Mutating a minibinder against a Rhizobium etli esterase domain

The target is an SGNH family esterase domain-containing protein from Rhizobium etli, possibly shown here as just one domain. Its site is an exposed strand flanked by helices and loops, alongside which a 63-residue minibinder lays its first strand.

Target sequence: MLAGGNEAVGAGEMIAAYQQLIARARLSGLKTMLCTLLPFEGTNPEFPKGGYYTSAKERIRQQVNHYIRNDADADATMDFDALMRDPARPTRLKPDYDCGDHIHPNDAGYRAMAEAIDLSFLD

Starting binder: MKKRKFLIIFHIGFIQIIILIDGNKVTVIVDDDEEYTVDISGNAKKLYFSSDEDGKKIEVSFN

In silico complex, binder last:
């Protein structure tokens, strides 16, 4: 289960879900592209337990991104984390790509993400 | 005639977004059950993402 950023769902469960998606996609003749998880520091600081962004969720994000970059058996990967992060503060979105809430890209950010996807992979 | 069959899987925060491309049909699945399908031309070469004014709803289109 990957919905809603539930802290009870650890990196292992996310990785297993990706492995299942990749395996099912292959059985159905689908190629897969896995994308690294974007940073989201600063998101909804009034969320319970010190805010929506926590060190535990950052650890999960880093573990999942390591899997995606290094271990995933997907047909391709796209490093959206590297594309979208502020290089001076890499747990945050680039300000120019952030709609203002630290988690959702704005139009420029979404355009950058879409343009980074190489459609020739999909042929 | 090429058969397009692929998934693109990414997240905004921990909300999963799946873009399923199957031939000329693109299905966008958002973790909280927002789903829509767009028919595209067989020659579409460019993917576009856009959002509503609040940045909370992703829309996919092709050119």
């Amino acid at each position: 289960m990957l919905a809603g950023g539930n802290e009870a769902v650890g990196a292992g469960e996310m990785i297993a879900a990706y492995q299942q998606l990749i395996a099912r996609a292959r059985l159905s003749g689908l190629k897969t592209m896995l994308c690294t998880l974007l940073p989201f520091e600063g998101t909804n600081p009034e969320f319970p337990k010190g805010g929506y962004y926590t060190s535990a969720k950052e650890r999960i994000r880093q573990q999942v991104n390591h899997y995606i970059r290094n271990d995933a058996d997907a047909d391709a990967t796209m490093d959206f984390d590297a594309l979208m992060r502020d290089p001076a503060r890499p747990t945050r979105l680039k300000p120019d790509y952030d709609c203002g809430d630290h988690i959702h890209p704005n139009d420029a950010g979404y355009r950058a993400m879409a343009e980074a996807i190489d459609l020739s992979f999909l042929d | 005639m090429k058969k397009r069959k692929f998934l693109i899987i990414f997240h905004i925060g921990f909300i999963q977004i799946i873009i399923l491309i199957d031939g000329n049909k693109v299905t966008v699945i958002v973790d909280d059950d927002e789903e829509y399908t767009v028919d595209i031309s067989g020659n579409a070469k460019k993917l576009y993402f856009s959002s509503d004014e609040d940045g909370k709803k992703i829309e996919v289109s092709f050119n």

All structures and binding effects here are predictions from models, not experimental results. Each variant is made from, and compared with, the best design so far, called the working design. Residues belong to the binder unless marked as the target's.

The first variant makes I21L and S51Q. I21 grazes target L30 and L122, while loop residue S51 hydrogen-bonds to target D107 and rests on Y110. The predicted effect is neutral, so the starting binder remains the working design. L21 has no steady contact, and Q51 keeps target Y110 but loses the hydrogen bond, which seems dispensable here.

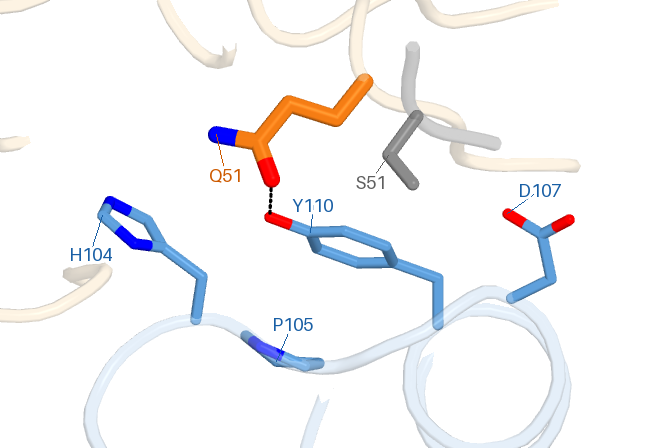
S51Q near target D107 and Y110, with the old side chain gray, the new one orange and target residues blue. The close-ups each come from a single predicted structure, whose polar contacts are dashed; only those that persist from model to model count as bonds in the text.

Next come H11N, L20F, A44K and L47I. H11 hydrogen-bonds to target Y18 and lies against L37, L20 touches target L30, L47 meets target I117 and L119, and A44 is free. This variant comes out behind in the prediction and is dropped. N11 keeps only target L37, and I47 trades target L119 for A114. Poorer packing at either position could be responsible.

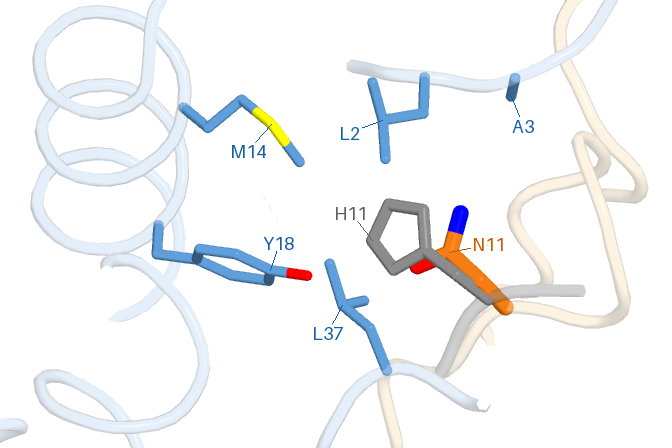
H11N beside target Y18 and L37.

Variant 3 combines M1L, F14P and L20K. Loop residue F14 sits against target M14, F40, K57 and I60, L20 touches target L30, and M1 has no steady partner. The predicted effect is positive, and all three enter the working design. P14 touches target A3 and forms a backbone hydrogen bond with target M1, while K20 only brushes target L30. Proline may favor a useful loop shape, though its contribution is not isolated.

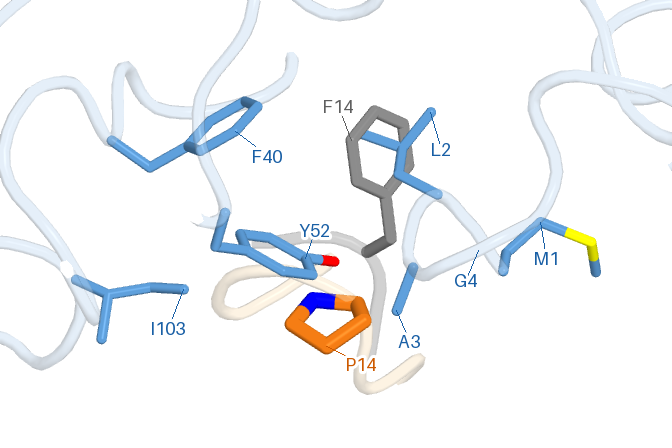
F14P near target M1, A3 and F40.

Variant 4 tries F6L, P14E, Y48H and S51Q. On the first strand, F6 contacts target K31, F121 and L122. P14 meets target M1 and A3, Y48 skims target A114, and S51 touches target Y110. The prediction is essentially unchanged, and nothing is kept. L6 retains the ring's partners and adds target T32, E14 moves to target Y52, and Q51 hydrogen-bonds to target Y110. Leucine appears able to replace the ring.

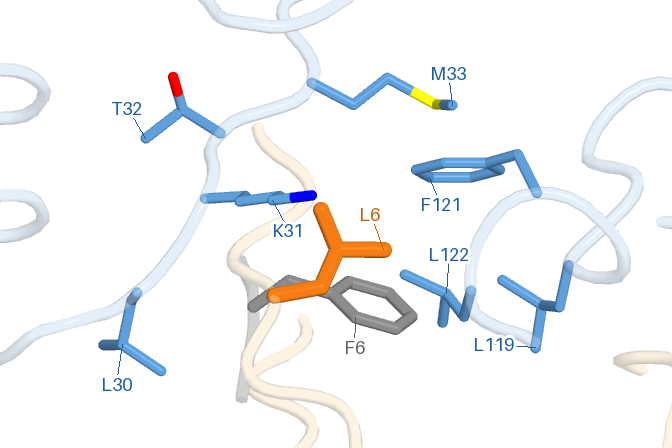
F6L among target K31, T32, F121 and L122.

F6I, F10Q, K20R and K46V follow. F6 lies on target K31, F121 and L122, and F10 on target C35, F80 and M113, while K20 and K46 graze target L30 and L119, respectively. Here the predicted effect is negative, and the variant is discarded. I6 reaches only target L122 and Q10 loses target M113, despite closer contacts from R20 and V46. Isoleucine's branching may fit poorly, and glutamine is probably too polar for its greasy surroundings.

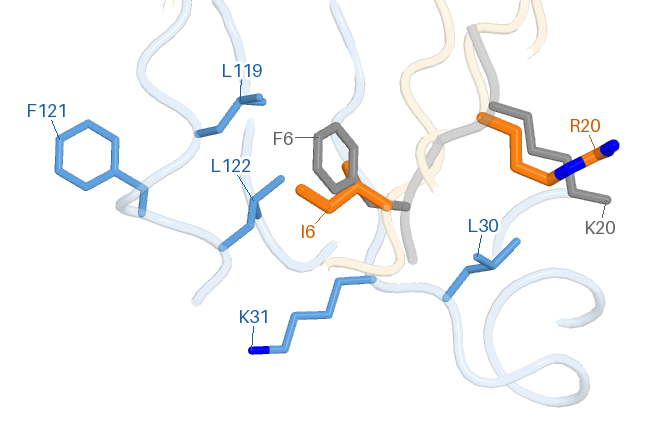
F6I and K20R near target L30, K31, F121 and L122.

Variant 6 brings Y48H, G55P, K56D and F62M. Y48 skims target A114, and the other three have no steady contact. It comes out ahead in the prediction and becomes the working design. P55 now rests against target H104 and D56 hydrogen-bonds to it, while H48 and M62 make only glancing contacts. The loop pair is the likeliest explanation, since proline restricts the backbone and aspartate can accept a hydrogen bond from histidine.

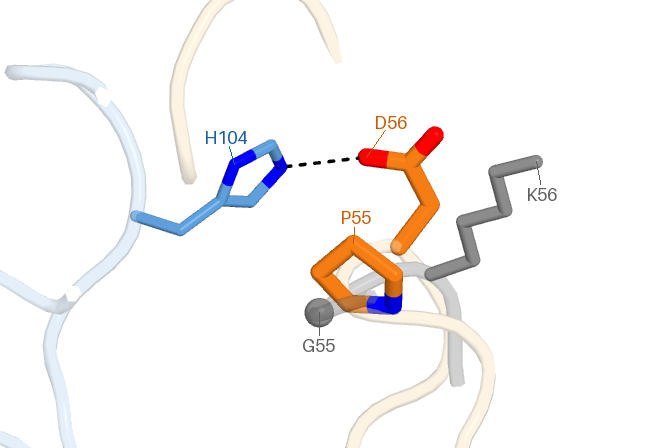
G55P and K56D beside target H104.

Variant 7 makes F6H, L7M, L47H and S51N. F6 covers target K31 to M33, F121 and L122, and L7 meets target A25, L30 and T32. L47 touches target I117 and L119, and S51 grazes target Y110. The set falls behind in the prediction and is left out. H6 gains a hydrogen bond to the backbone of target F121, but both H6 and M7 lose target T32, and H47 and N51 lack steady contacts. Polar histidines probably substitute poorly for hydrophobic packing.

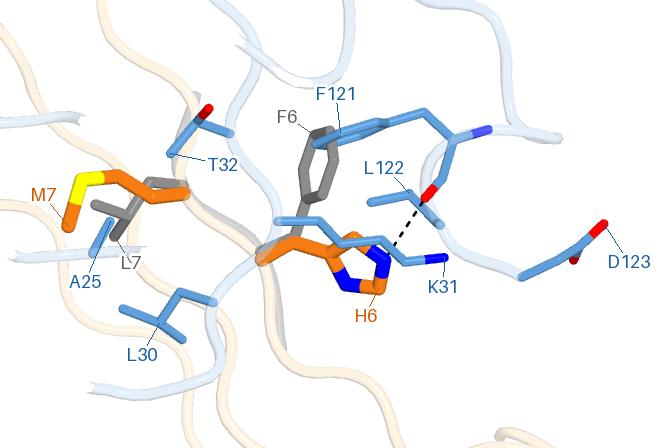
L7M and F6H near target A25, L30, K31 and F121.

The next pair is I8K and P14E. I8, midway along the first strand, nestles against target M33 and I117, and P14 touches target A3. The predicted effect is strongly negative, and neither is kept. No reliable bound arrangement emerges, so new contacts cannot be read. Since variant 4 tolerated P14E, the likelier cause is lysine's charge on a hydrophobic patch.

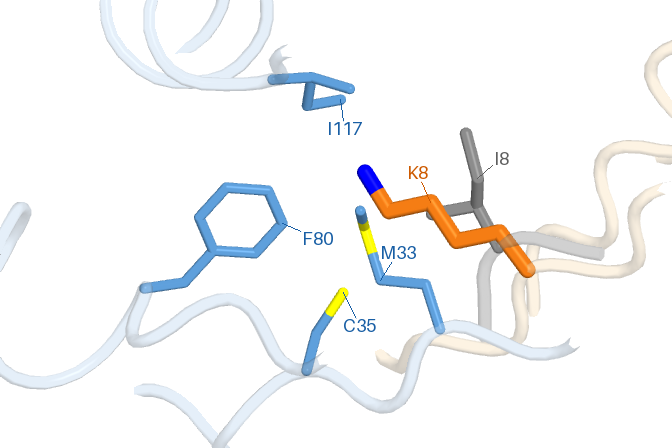
I8K near target M33, C35, F80 and I117.

Variant 9 carries F6Y, I9F, S51A and M62D. F6 spans target K31 to M33, F121 and L122, and I9 contacts target Y18, L21, T32 and L34. S51 and M62 brush target Y110 and L119, respectively. The prediction stays about level, as the working design stands. Y6 exchanges target F121 for D75, and F9 keeps most contacts. K2 and R4 gain salt bridges to target D123, while H11 loses its hydrogen bond, so gains and losses may cancel.

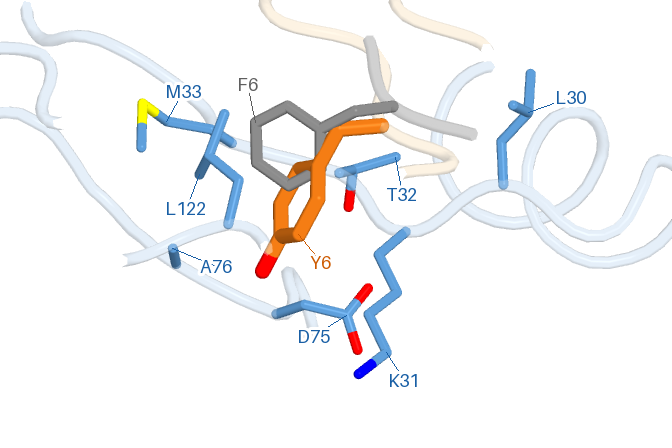
F6Y near target K31, M33, D75 and L122.

Variant 10 revisits F6L and S51Q, with F6 still on target K31 to M33, F121 and L122, and S51 grazing target Y110. The pair comes out ahead in the prediction and is adopted. L6 keeps all but target M33, while Q51 contacts target N106, D107 and Y110 and hydrogen-bonds with D107. Both mutations appeared in the neutral variant 4, so context seems to matter. Perhaps the neighboring P55 and D56 now help position the glutamine.

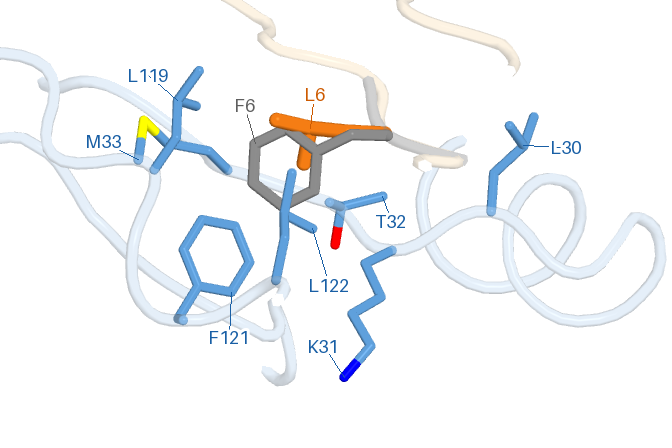
F6L against target K31, T32, F121 and L122.

Then come K3N, I15S, I21L and V38I. Only I21 touches the target, lightly, at L30 and L119. The predicted effect is positive, and the working design takes all four. L21 settles against target L119 and S15 brushes target M1, while Q51 loses a hydrogen bond to target D107. These modest shifts do not clearly explain the gain.

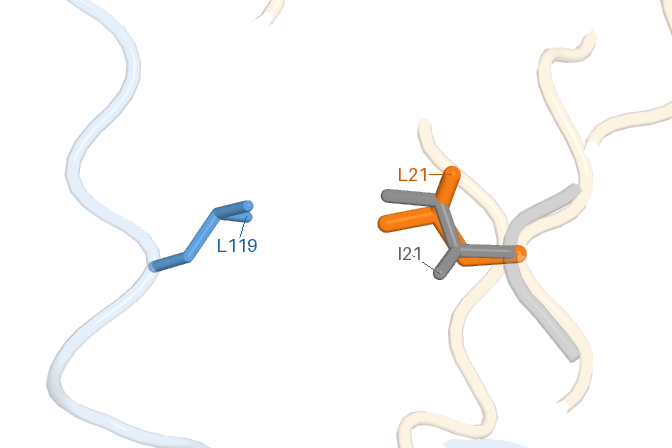
I21L beside target L119.

Variant 12 introduces I18M, F49N, S50A and Q51E. I18 touches target L21, and F49, on the fifth strand, covers target Y110, M113, A114 and I117. S50 grazes target D107 and Y110, and Q51 contacts both of those and N106. The variant comes out far behind in the prediction and is dropped. M18 keeps its partner, but positions 49 to 51 lose all steady contact. Removing the aromatic ring probably costs much, and glutamate may also be repelled by target D107.

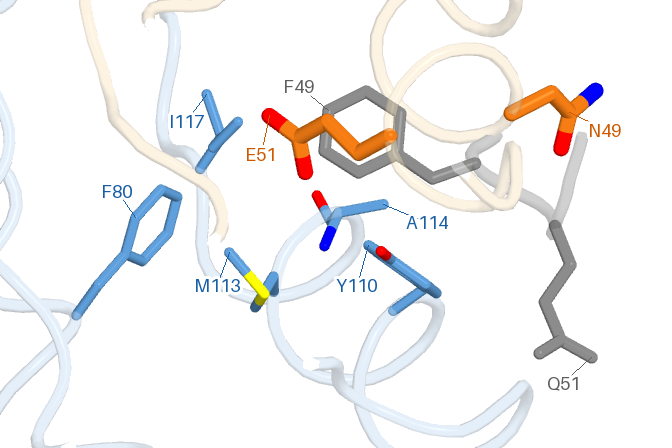
Q51E and F49N near target Y110, M113, A114 and I117, with the old binder laid onto the new pose.

G42P, N43E and I58V are tested together. All three lie in loops, and only I58 has a steady partner, target Y110. The predicted effect is neutral, and none is retained. V58 still reaches that tyrosine, suggesting a smaller hydrophobic side chain suffices.

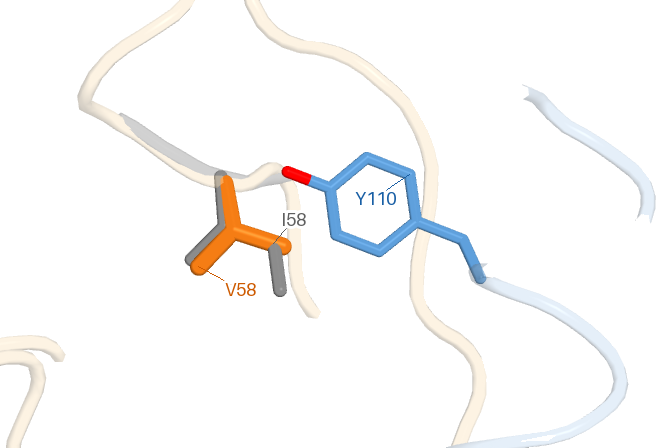
I58V against target Y110.

Variant 14 pairs R4P with I58V, where R4 rests on target L122 and I58 on target Y110. The prediction hardly moves, so the working design stays. P4 loosens its contact, but L1 picks up target L119 and L122, possibly compensating, and V58 keeps its partner.

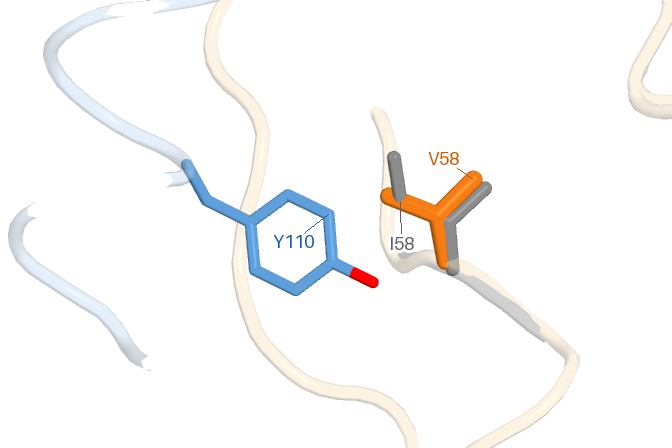
I58V beside target Y110.

Variant 15 makes V26L, Y36Q and I58V. The two strand residues have no steady contact, and I58 touches target Y110. This comes out level in the prediction and is not kept. V58 holds its contact, and L26 and Q36 remain outside the interface, which probably explains the tolerance.

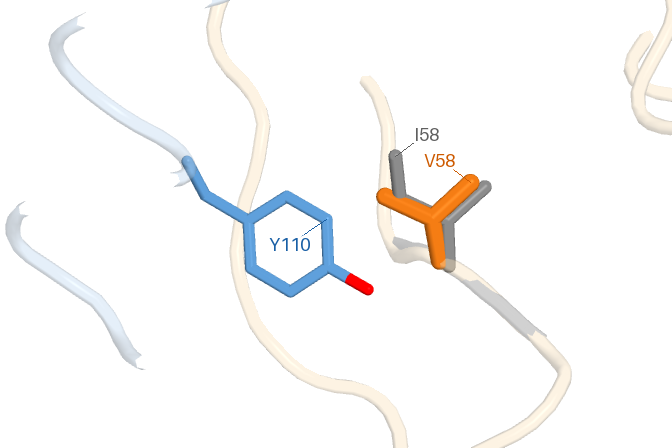
I58V next to target Y110.

Variant 16 combines K5Y, L6H and I58M. K5 touches target G29 and L30 and pairs its backbone with target K31. L6 contacts target K31, T32, F121 and L122, and I58 meets target Y110. The predicted effect is sharply negative, and the set is discarded. Y5 loses target G29 and the backbone pairing. H6 bonds to the backbone of target K31 but loses T32 and F121, while M58 keeps its contact. This end of the strand seems to be disturbed, and both variants with histidine at 6 have now lost ground.

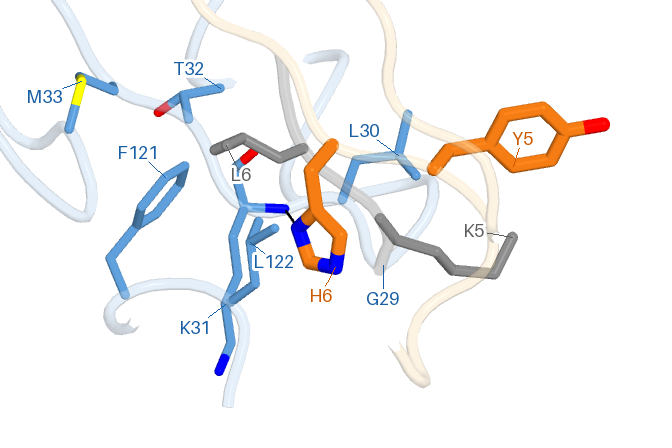
L6H and K5Y near target G29, L30, K31 and F121.

Variant 17 tries H11F, Q16K and K45S. H11 hydrogen-bonds to target Y18 and touches L37, Q16 grazes target Y18 and L21, and K45 skims target L119. There is no clear predicted change, and none is adopted. F11 contacts target M1 and L37, and K16 loses its light contacts. The hydrogen bond appears replaceable, perhaps by the ring's packing.

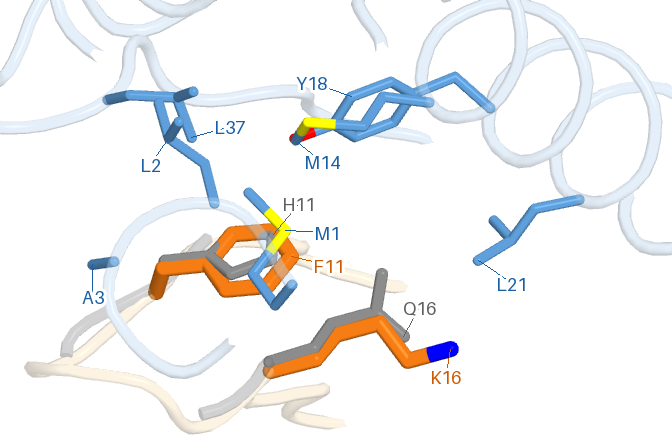
H11F and Q16K near target M1, Y18, L21 and L37.

The best design overall is variant 11, which comes out far ahead of the start in the prediction and has a confidently modelled interface. It carries M1L, K3N, F6L, F14P, I15S, L20K, I21L, V38I, Y48H, S51Q, G55P, K56D and F62M.

Final binder: LKNRKLLIIFHIGPSQIIIKLDGNKVTVIVDDDEEYTIDISGNAKKLHFSQDEDPDKIEVSMN

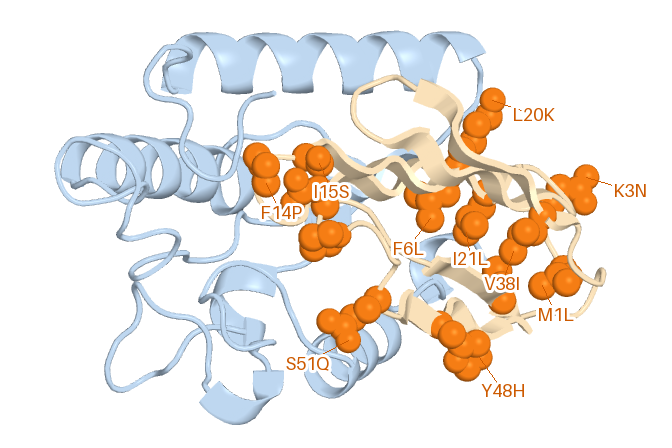
The whole final complex, with the target pale blue, the binder pale orange and side chains that differ from the start as orange spheres.

The predictions favor a binder whose K5, L7 and I9 pair through their backbones with target K31, M33 and C35. That strand should be hydrophobic from 6 to 10, with leucine at 6 against target F121 and L122, isoleucine at 8 against target M33 and I117, and phenylalanine at 10 against target F80 and M113. L47 and F49 extend this cover over target I117, with the ring also reaching Y110, M113 and A114.

At the polar rim, the predictions favor Q51 by target D107, and P55 with D56 at target H104. Position 11 accepts histidine or phenylalanine, and 58 accepts isoleucine or valine. They disfavor polar or charged side chains at 6, 8, 10, 47 and 49, and possibly tyrosine at 5 or an acid at 51. Because mutations were tested in groups, each single-position preference remains an inference.